# Fitting a nanobody to a SAM domain-containing protein

How does a binder grip a surface that mixes charged and greasy side chains with exposed backbone? Charges need partners or water, hydrocarbon favors cover, and backbone hydrogen bonds demand precise geometry. A nanobody faces all three on this SAM domain-containing protein from Strongyloidea.

Target sequence: MTPAQEVFQTTVSHRPICFWTASDVDDWLRRRRPKLALKYSLYFLRHNVTGRVLVDITDGDLEEIGIGSYDERQDLLLEIRKEKLYSDLDELSKLKAQNLRE

Starting nanobody: EVQLVESGGGVVQPGGSLRLSCAASGFTISGMAMYWYRQAAGIERELIASISEDGDADYVDSVKGRFTISRDNSENTMYLQMNSLRAEDTGLYYCTAESPLEGLGRRGYIRYWGQGTLVTVSS

Computed backbone of the complex, before any changes:
């Protein structure tokens, strides 16, 4: 019997950005910047932009993968910086919770 | 039982048209953003169209002007009208629906996937 479908629930907040797969990065891009995802999702996937790559990505790297618009690259870099901040704050919260239990 | 079920795929000649449906059961699509993807064999899946909860549609350049995404919340169904089909449009077409998780804001979301419907464009 072939199942009609599988239902998936995915949250990005449960994993540090450096552990994101290329698929996780693509999901993040779609949710944060849907218009840019429609333009560039395949470029990110083709270049295997994982979370590990994303955390250190530069303006030049974004241009190299095919994003020619300066304004779009800067918008993406801002969104990446914000996500790195959230990831770091979440990790600090986990460390505080661990220390309180000791 | 929660499902997204695509239908309407098939074999069509170049220049032809197909209308895909994405019917939801077990949840309402009201308030959800919805998307169409396609995947050809051996290639990464491609996001091709999006429609916001308010009905704002966006498309990848390769389908703009040929494909139209729409939604009918009363029928709990999203559609993709595909016109002027080309060989490169051949692939497995999936729909998804997603919304933020209750209480999580931008950090979490629920997403449902369909199984896909096959579209083949060949002469």
């Amino acid at each position: 019997m072939t199942p009609a479908q599988e239902v998936f629930q995915t949250t990005v907040s449960h994993r540090p950005i450096c552990f994101w797969t290329a698929s996780d990065v693509d999901d993040w891009l779609r949710r944060r910047r849907p218009k840019l995802a429609l333009k560039y999702s395949l470029y990110f996937l083709r270049h295997n932009v994982t979370g590990r790559v994303l955390v250190d990505i530069t303006d030049g790297d974004l241009e190299e993968i095919g994003i020619g618009s300066y304004d779009e690259r800067q918008d993406l870099l801002l969104e990446i910086r914000k996500e790195k901040l959230y990831s770091d704050l979440d990790e600090l919260s986990k460390l505080k919770a661990q220390n309180l239990r000791e | 039982e929660v499902q997204l079920v695509e239908s309407g795929g098939g074999v069509v000649q170049p220049g032809g048209s197909l209308r895909l449906s994405c019917a939801a059961s077990g949840f309402t699509i009201s308030g959800m953003a919805m998307y169409w993807y396609r995947q050809a064999a051996g290639i990464e899946r491609e996001l091709i169209a999006s429609i916001s909860e308010d009905g704002d549609a966006d498309y990848v350049d390769s389908v703009k002007g040929r494909f139209t995404i729409s939604r009918d919340n009363s029928e709990n169904t999203m559609y993709l009208q595909m016109n002027s089909l080309r060989a490169e449009d051949t692939g497995l077409y999936y729909c998804t629906a997603e919304s933020p998780l209750e209480g999580l804001g931008r950090r979490g979301y629920i997403r449902y996937w369909g199984q896909g419907t096959l579209v083949t464009v060949s002469s």

All structures and binding outcomes here are computational predictions, and none has been measured. Numbering is sequential along each chain and follows no antibody scheme. Every substitution is made in the parent, the best nanobody so far.

## Arg106Gly + Gly108Asp

Q: In the binder's CDR3 loop, Arg106 has no steady target contact and Gly108 only grazes target Thr11. What happens with glycine at 106 and aspartate at 108?

A: Predicted affinity rises sharply, and this mutant becomes the parent. Asp108 rests against target Ser13 and hydrogen-bonds to the backbone of His14, which binder Arg107 now also touches. Gly106 brushes target Arg31. The new bond may anchor the loop, and losing a positive charge near target arginines may help, but neither substitution is tested alone.

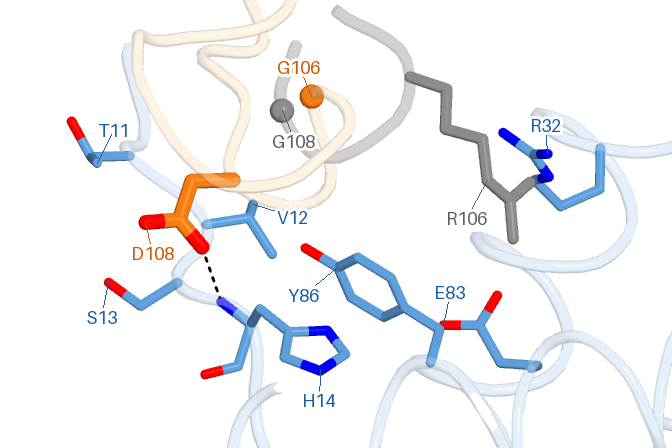
Arg106Gly + Gly108Asp near target Ser13, His14 and Arg32, with old side chains gray, new ones orange and target residues blue. Throughout, dashed lines are the polar contacts of just the one model drawn; the text follows the consensus of the predictions, so the two can differ.

## Tyr35Lys + Leu104Ile

Q: Tyr35 in CDR1 lies against target Arg30, while Leu104 in CDR3 makes no lasting contact. How do lysine and isoleucine fare in their places?

A: The mutant ranks far lower, with no reliable bound structure, so the parent stays. Replacing a ring beside Arg30 with another positive charge is a plausible cause.

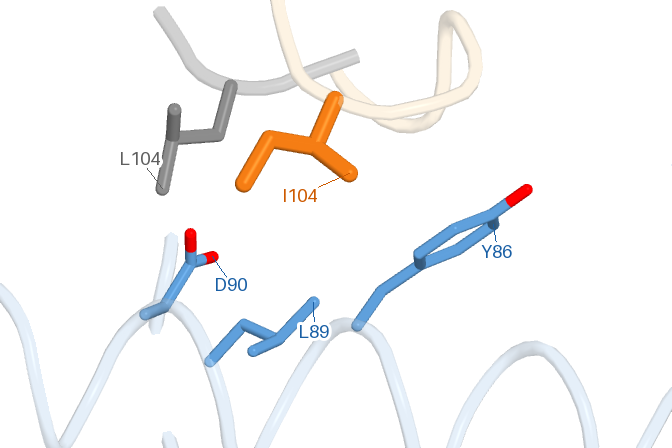
Leu104Ile near target Tyr86, Leu89 and Asp90.

## Tyr35Asp + Ile110His

Q: Suppose Tyr35, beside target Arg30, becomes aspartate, and CDR3's Ile110, which touches target Gln9, becomes histidine. What follows?

A: Predicted affinity falls steeply, and the parent is kept. The mutant cannot be placed with confidence. An opposite charge may be no substitute for a broad ring against arginine, though His110 could also be responsible.

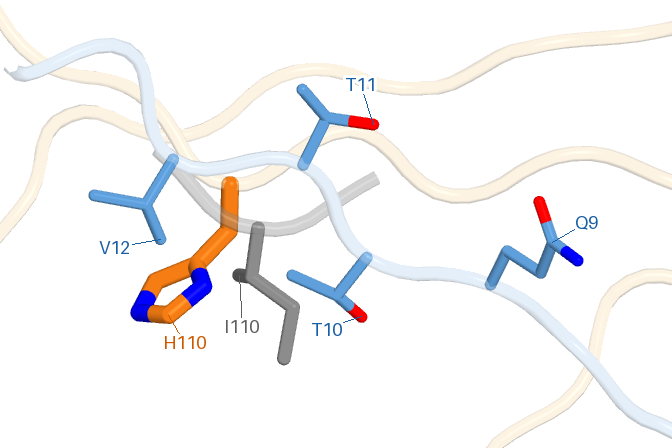
Ile110His beside target Gln9 through Val12.

## Ser50Ile + Tyr59His

Q: In CDR2, Ser50 just reaches target Pro34 and Leu38, and Tyr59 grazes that same leucine. What do isoleucine at 50 and histidine at 59 do?

A: The predicted effect is positive, and both substitutions pass into the new parent. Ile50 settles against Pro34 and Leu38, while His59 remains peripheral. Binder Tyr37 gains contacts with target Asp26 and Arg30, and binder Glu44 with target Leu45, although other contacts go, including binder Glu98's salt bridge to target Arg31. Covering the hydrophobic patch probably helps, but His59 may contribute.

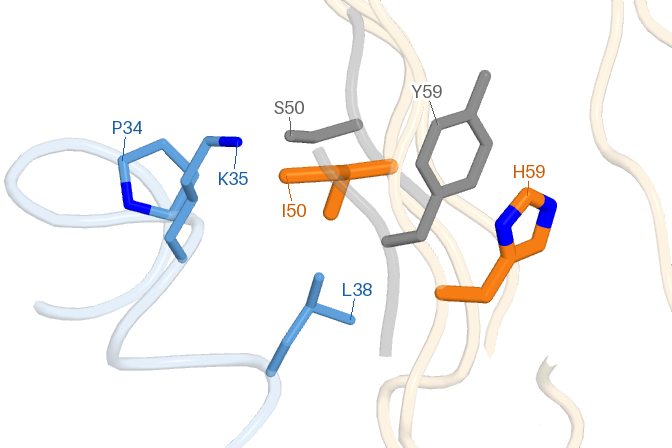
Ser50Ile + Tyr59His near target Pro34, Lys35 and Leu38.

## Ile50Tyr + Arg107Tyr

Q: Ile50 covers target Pro34 and Leu38. CDR3's Arg107 touches target His14 and Tyr86 and forms a salt bridge with Glu83. What if both binder residues become tyrosine?

A: This mutant is predicted to bind more weakly and is set aside. Tyr50 keeps only Pro34, while Tyr107 meets target His14 and Trp20 and hydrogen-bonds to Glu83. Binder Tyr37 and Arg45 also lose contacts. Uncovering Leu38 may account for part of the cost.

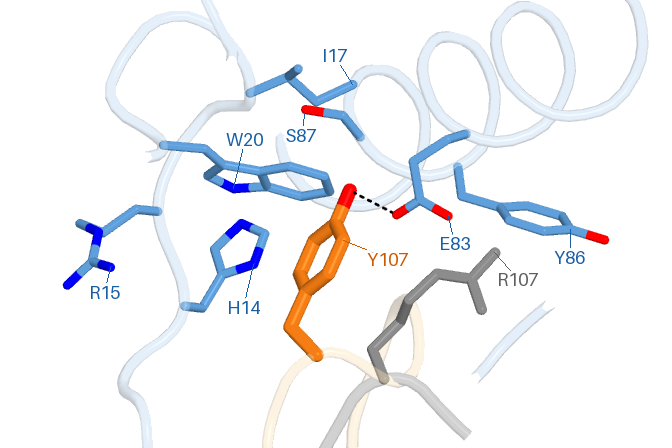
Arg107Tyr among target His14, Trp20, Glu83 and Tyr86.

## Gly106Ser + Asp108Glu

Q: The parent's Gly106 hydrogen-bonds through its backbone to target Arg32, and Asp108 bonds to the backbone of target His14. How do the slightly larger serine and glutamate compare?

A: Predicted affinity is about unchanged, so the parent remains. Ser106 only skims Arg32, and Glu108 lies against target Ser13 and His14 without the hydrogen bond. Gains elsewhere may compensate: binder Glu98 pairs with target Arg31, and binder Trp113 makes a backbone bond with target Phe8.

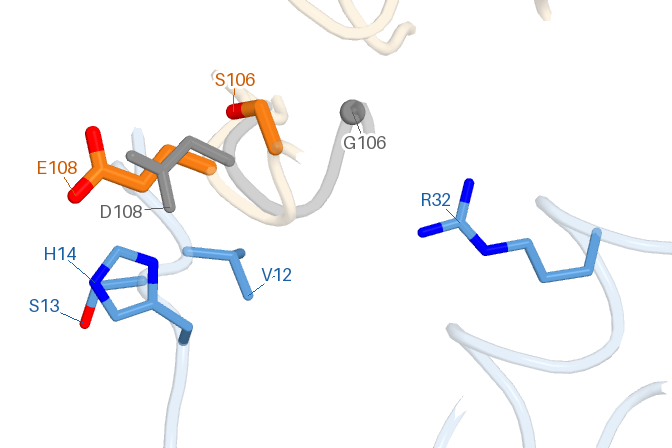
Gly106Ser + Asp108Glu near target Ser13, His14 and Arg32.

## Asp108Gln + Tyr109Arg

Q: Asp108 bonds to target His14. Its neighbor Tyr109 shares a backbone hydrogen bond with target Val12 and rests against Val12 and Arg31. What comes of glutamine at 108 and arginine at 109?

A: The predicted effect is strongly negative, and the parent stands. No dependable complex emerges. Both substitutions make the loop more positive, which probably suits the area around Arg31 poorly.

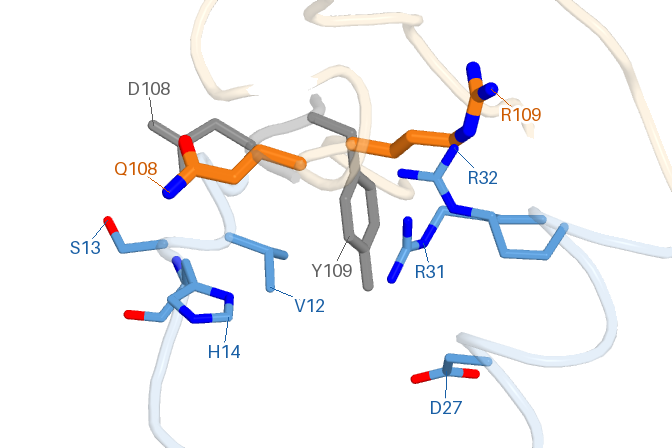
Asp108Gln + Tyr109Arg laid onto the parent's pose, near target Val12, His14 and Arg31.

## Tyr35Arg + Tyr112Trp

Q: Tyr35 contacts target Arg30, and CDR3's Tyr112 contacts target Gln9. Where does a mutant with arginine at 35 and tryptophan at 112 rank?

A: It ranks much lower and is dropped. Its position on the target is uncertain. Repulsion between Arg35 and Arg30 is a reasonable guess, although the bulk of Trp112 cannot be excluded.

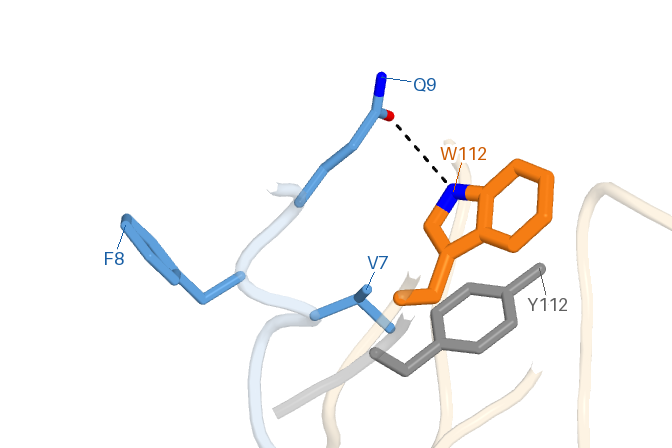
Tyr112Trp beside target Val7, Phe8 and Gln9.

## Ile50Ser + Ile110Leu

Q: Ile50, on target Pro34 and Leu38, returns to serine, while Ile110, on target Gln9, becomes leucine. What is the result?

A: Predicted affinity is lower, so both isoleucines stay. Leu110 still touches Gln9, but Ser50 hardly reaches the proline and leucine. This supports the idea that the patch favors a hydrophobic partner, though the shape of Leu110 may matter too.

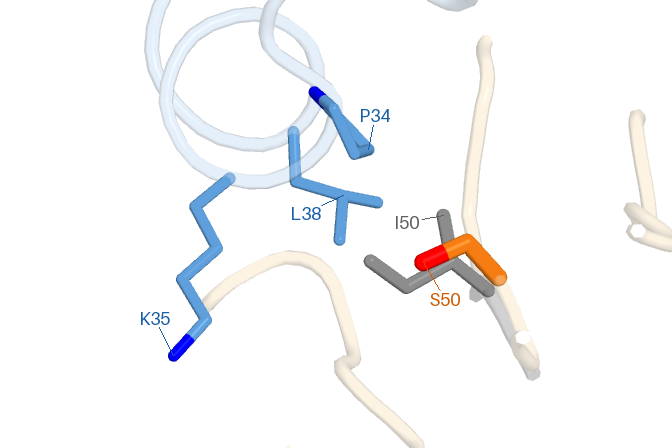
Ile50Ser facing target Pro34, Lys35 and Leu38.

## Asp58Trp + Ile110Ser

Q: CDR2's Asp58 forms a salt bridge with target Lys35 and touches Leu38, while Ile110 sits on target Gln9. How do tryptophan at 58 and serine at 110 perform?

A: Predicted affinity falls far below that of the parent, which is retained. No trustworthy pose is found. Tryptophan cannot form the salt bridge and serine offers little packing surface, so either could be at fault.

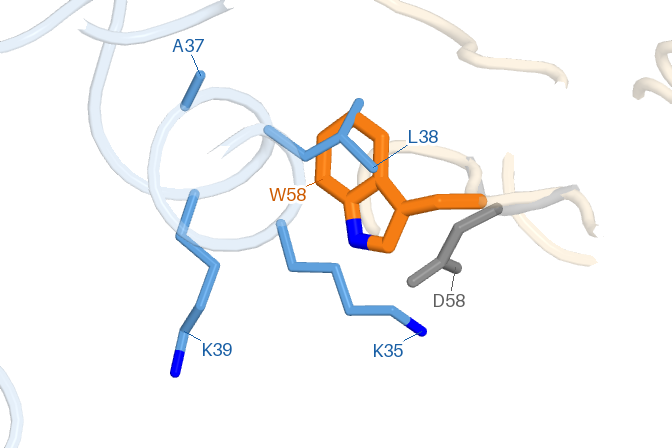
Asp58Trp overlaid on the parent's pose, near target Lys35 and Leu38.

## Tyr35Glu + His59Val

Q: Tyr35 leans on target Arg30, and His59 lightly touches target Leu38. What if they become glutamate and valine?

A: The mutant is predicted to bind much more weakly and goes no further. Its binding mode is unresolved. Since His59 makes so little contact, losing the ring at 35 seems the likelier cause.

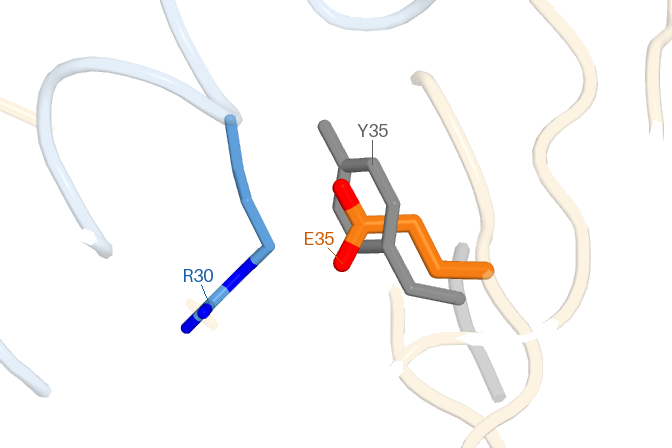
Tyr35Glu beside target Arg30.

## Gly106Leu + Tyr109Leu

Q: Gly106 bonds to target Arg32, and Tyr109 engages target Val12 and Arg31. What does leucine at both positions do?

A: The predicted effect is negative, leaving the parent in place. The nanobody shifts: Leu106 meets target Trp28, and Leu109 keeps Arg31 but moves its backbone bond to target Thr10. Binder Arg107 loses target Glu83 and Tyr86, and binder Asp108 loses its bond to target His14. The new packing apparently does not repay these losses.

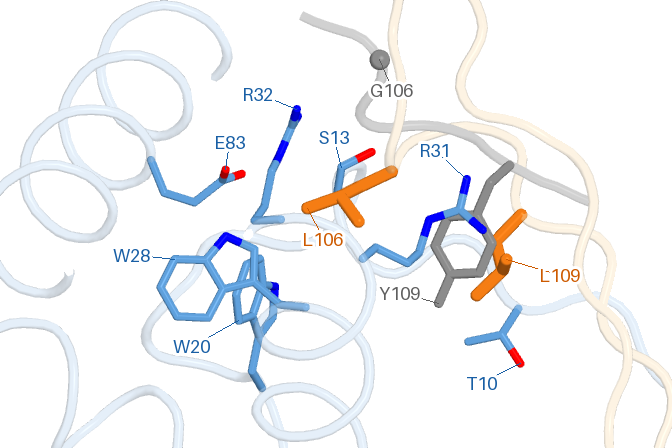
Gly106Leu + Tyr109Leu near target Thr10, Trp28 and Arg31.

## Tyr35Glu + Glu98Trp

Q: Tyr35 touches target Arg30, while CDR3's Glu98 forms a salt bridge with that arginine and contacts target Arg31. What happens with glutamate at 35 and tryptophan at 98?

A: Predicted affinity is far lower, and neither substitution is kept. No convincing complex is modelled. The pair still supplies one ring and one acid, which suggests that their placement around Arg30 matters.

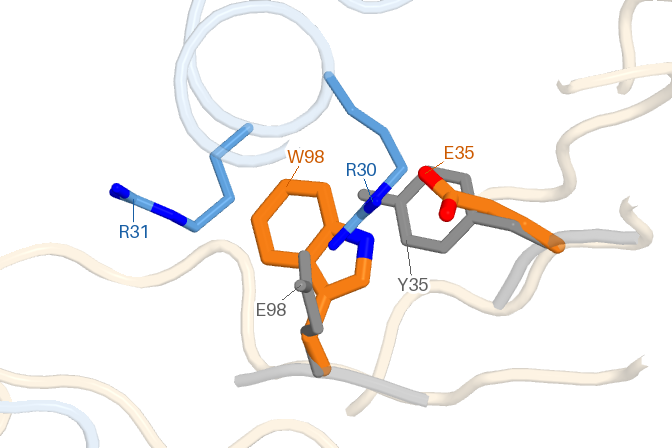
Tyr35Glu + Glu98Trp laid onto the parent's pose, beside target Arg30 and Arg31.

## Tyr35Trp + Arg107Tyr

Q: Tyr35, against target Arg30, becomes tryptophan. Arg107, among target His14, Glu83 and Tyr86, becomes tyrosine. How does this mutant rank?

A: It ranks about level with the parent, which stays. Trp35 still lies against Arg30, suggesting that another aromatic face can serve. Tyr107 gives up the salt bridge but contacts target Arg32, Glu83 and Tyr86. This hints that Tyr50 caused the earlier drop with Ile50Tyr + Arg107Tyr, although new contacts from binder Arg45, Arg111 and Trp113 could mask a cost here.

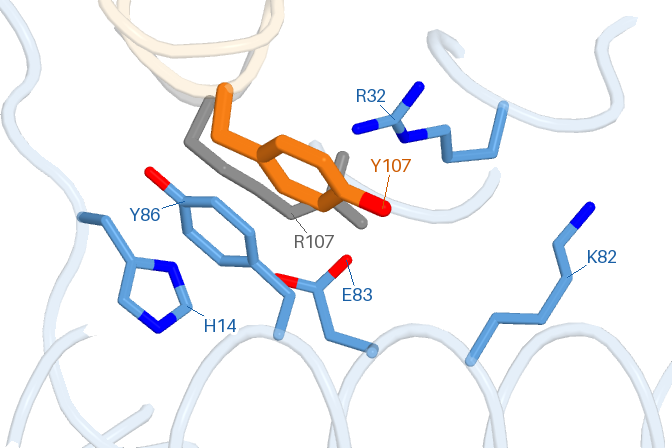
Arg107Tyr near target Arg32, Glu83 and Tyr86.

## Tyr35Lys + Leu104Lys

Q: In this parent, Leu104 rests on target Tyr86, and Tyr35 on target Arg30. What does lysine at both sites bring?

A: Predicted affinity falls sharply, and the parent carries on. With no reliable structure, one can only infer that Lys35 is repelled by Arg30 or that Lys104 gives up useful hydrophobic contact.

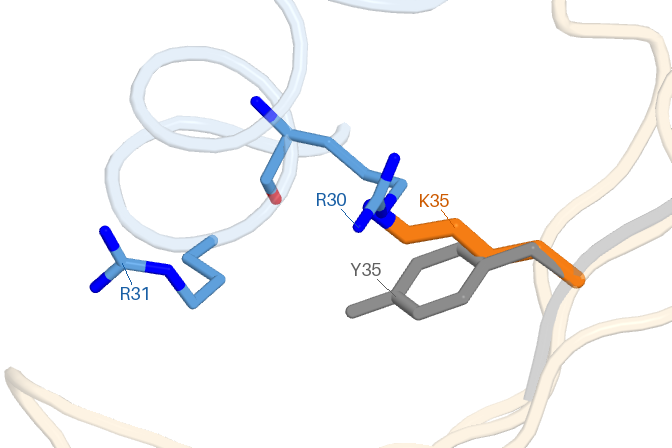
Tyr35Lys superimposed on the parent's pose, near target Arg30 and Arg31.

## Asp108Pro + Tyr109Arg

Q: Asp108 and Tyr109 hydrogen-bond to the target backbone at His14 and Val12. How do proline and arginine fare there?

A: The predicted effect is large and negative, so the mutant is discarded. Its contacts cannot be assigned confidently. Proline removes the acid and restricts the loop, while Arg109 may be repelled by target Arg31.

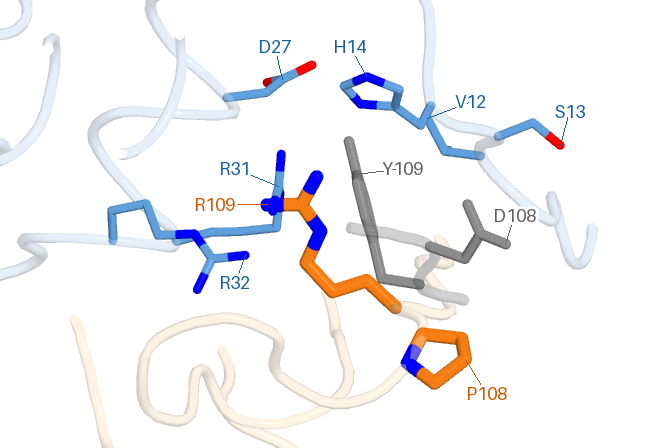
Asp108Pro + Tyr109Arg laid onto the parent's pose, near target Val12, His14 and Arg31.

## Tyr35Glu + Asp108Tyr

Q: Glutamate replaces Tyr35 against target Arg30, and tyrosine replaces Asp108 at the backbone of target His14. What is the outcome?

A: The mutant ranks far lower, with no well-defined pose, and the parent is unchanged. The drop matches the other mutants with a charge at 35, so the share due to Tyr108 is unknown.

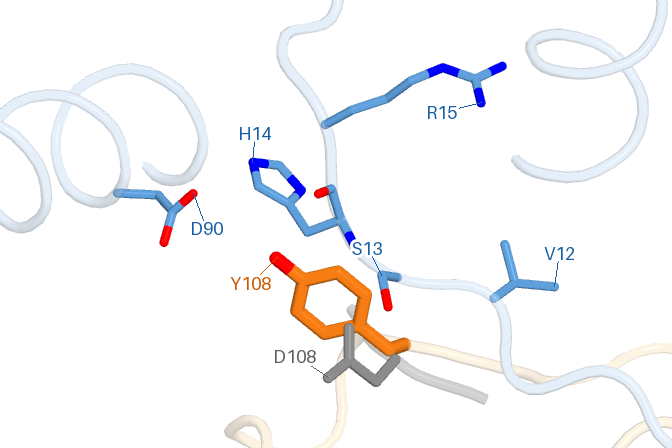
Asp108Tyr near target Ser13, His14 and Arg15.

## What this target wants from a binder

The best design carries Ser50Ile + Tyr59His + Arg106Gly + Gly108Asp. It is predicted to bind much more tightly than the start, with moderate confidence in the modelled interface.

Final nanobody: EVQLVESGGGVVQPGGSLRLSCAASGFTISGMAMYWYRQAAGIERELIAIISEDGDADHVDSVKGRFTISRDNSENTMYLQMNSLRAEDTGLYYCTAESPLEGLGGRDYIRYWGQGTLVTVSS

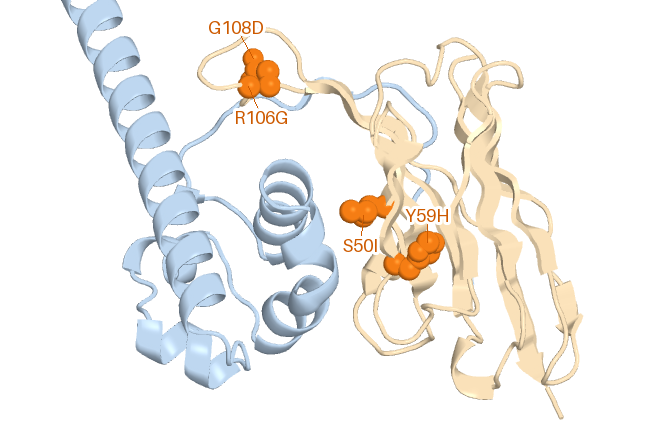
The final complex, with the target pale blue, the binder pale orange and side chains that differ from the start as orange spheres.

The predictions favor an aromatic residue at binder position 35 against target Arg30, with binder Tyr37 and Glu98 as that arginine's polar partners. They also favor a branched hydrophobic side chain at 50 over target Pro34 and Leu38, beside an acid at 58 for target Lys35.

In CDR3, they favor a small residue at 106, arginine or possibly tyrosine at 107 near target Glu83, and an acid at 108 by target His14. Binder Tyr109 and Ile110 are best left along the target's strand.

Avoid a charge of either sign at 35, arginine at 109, and serine or tyrosine at 50. Because every mutant carries two substitutions, these preferences are inferences, firmest where different pairings agree.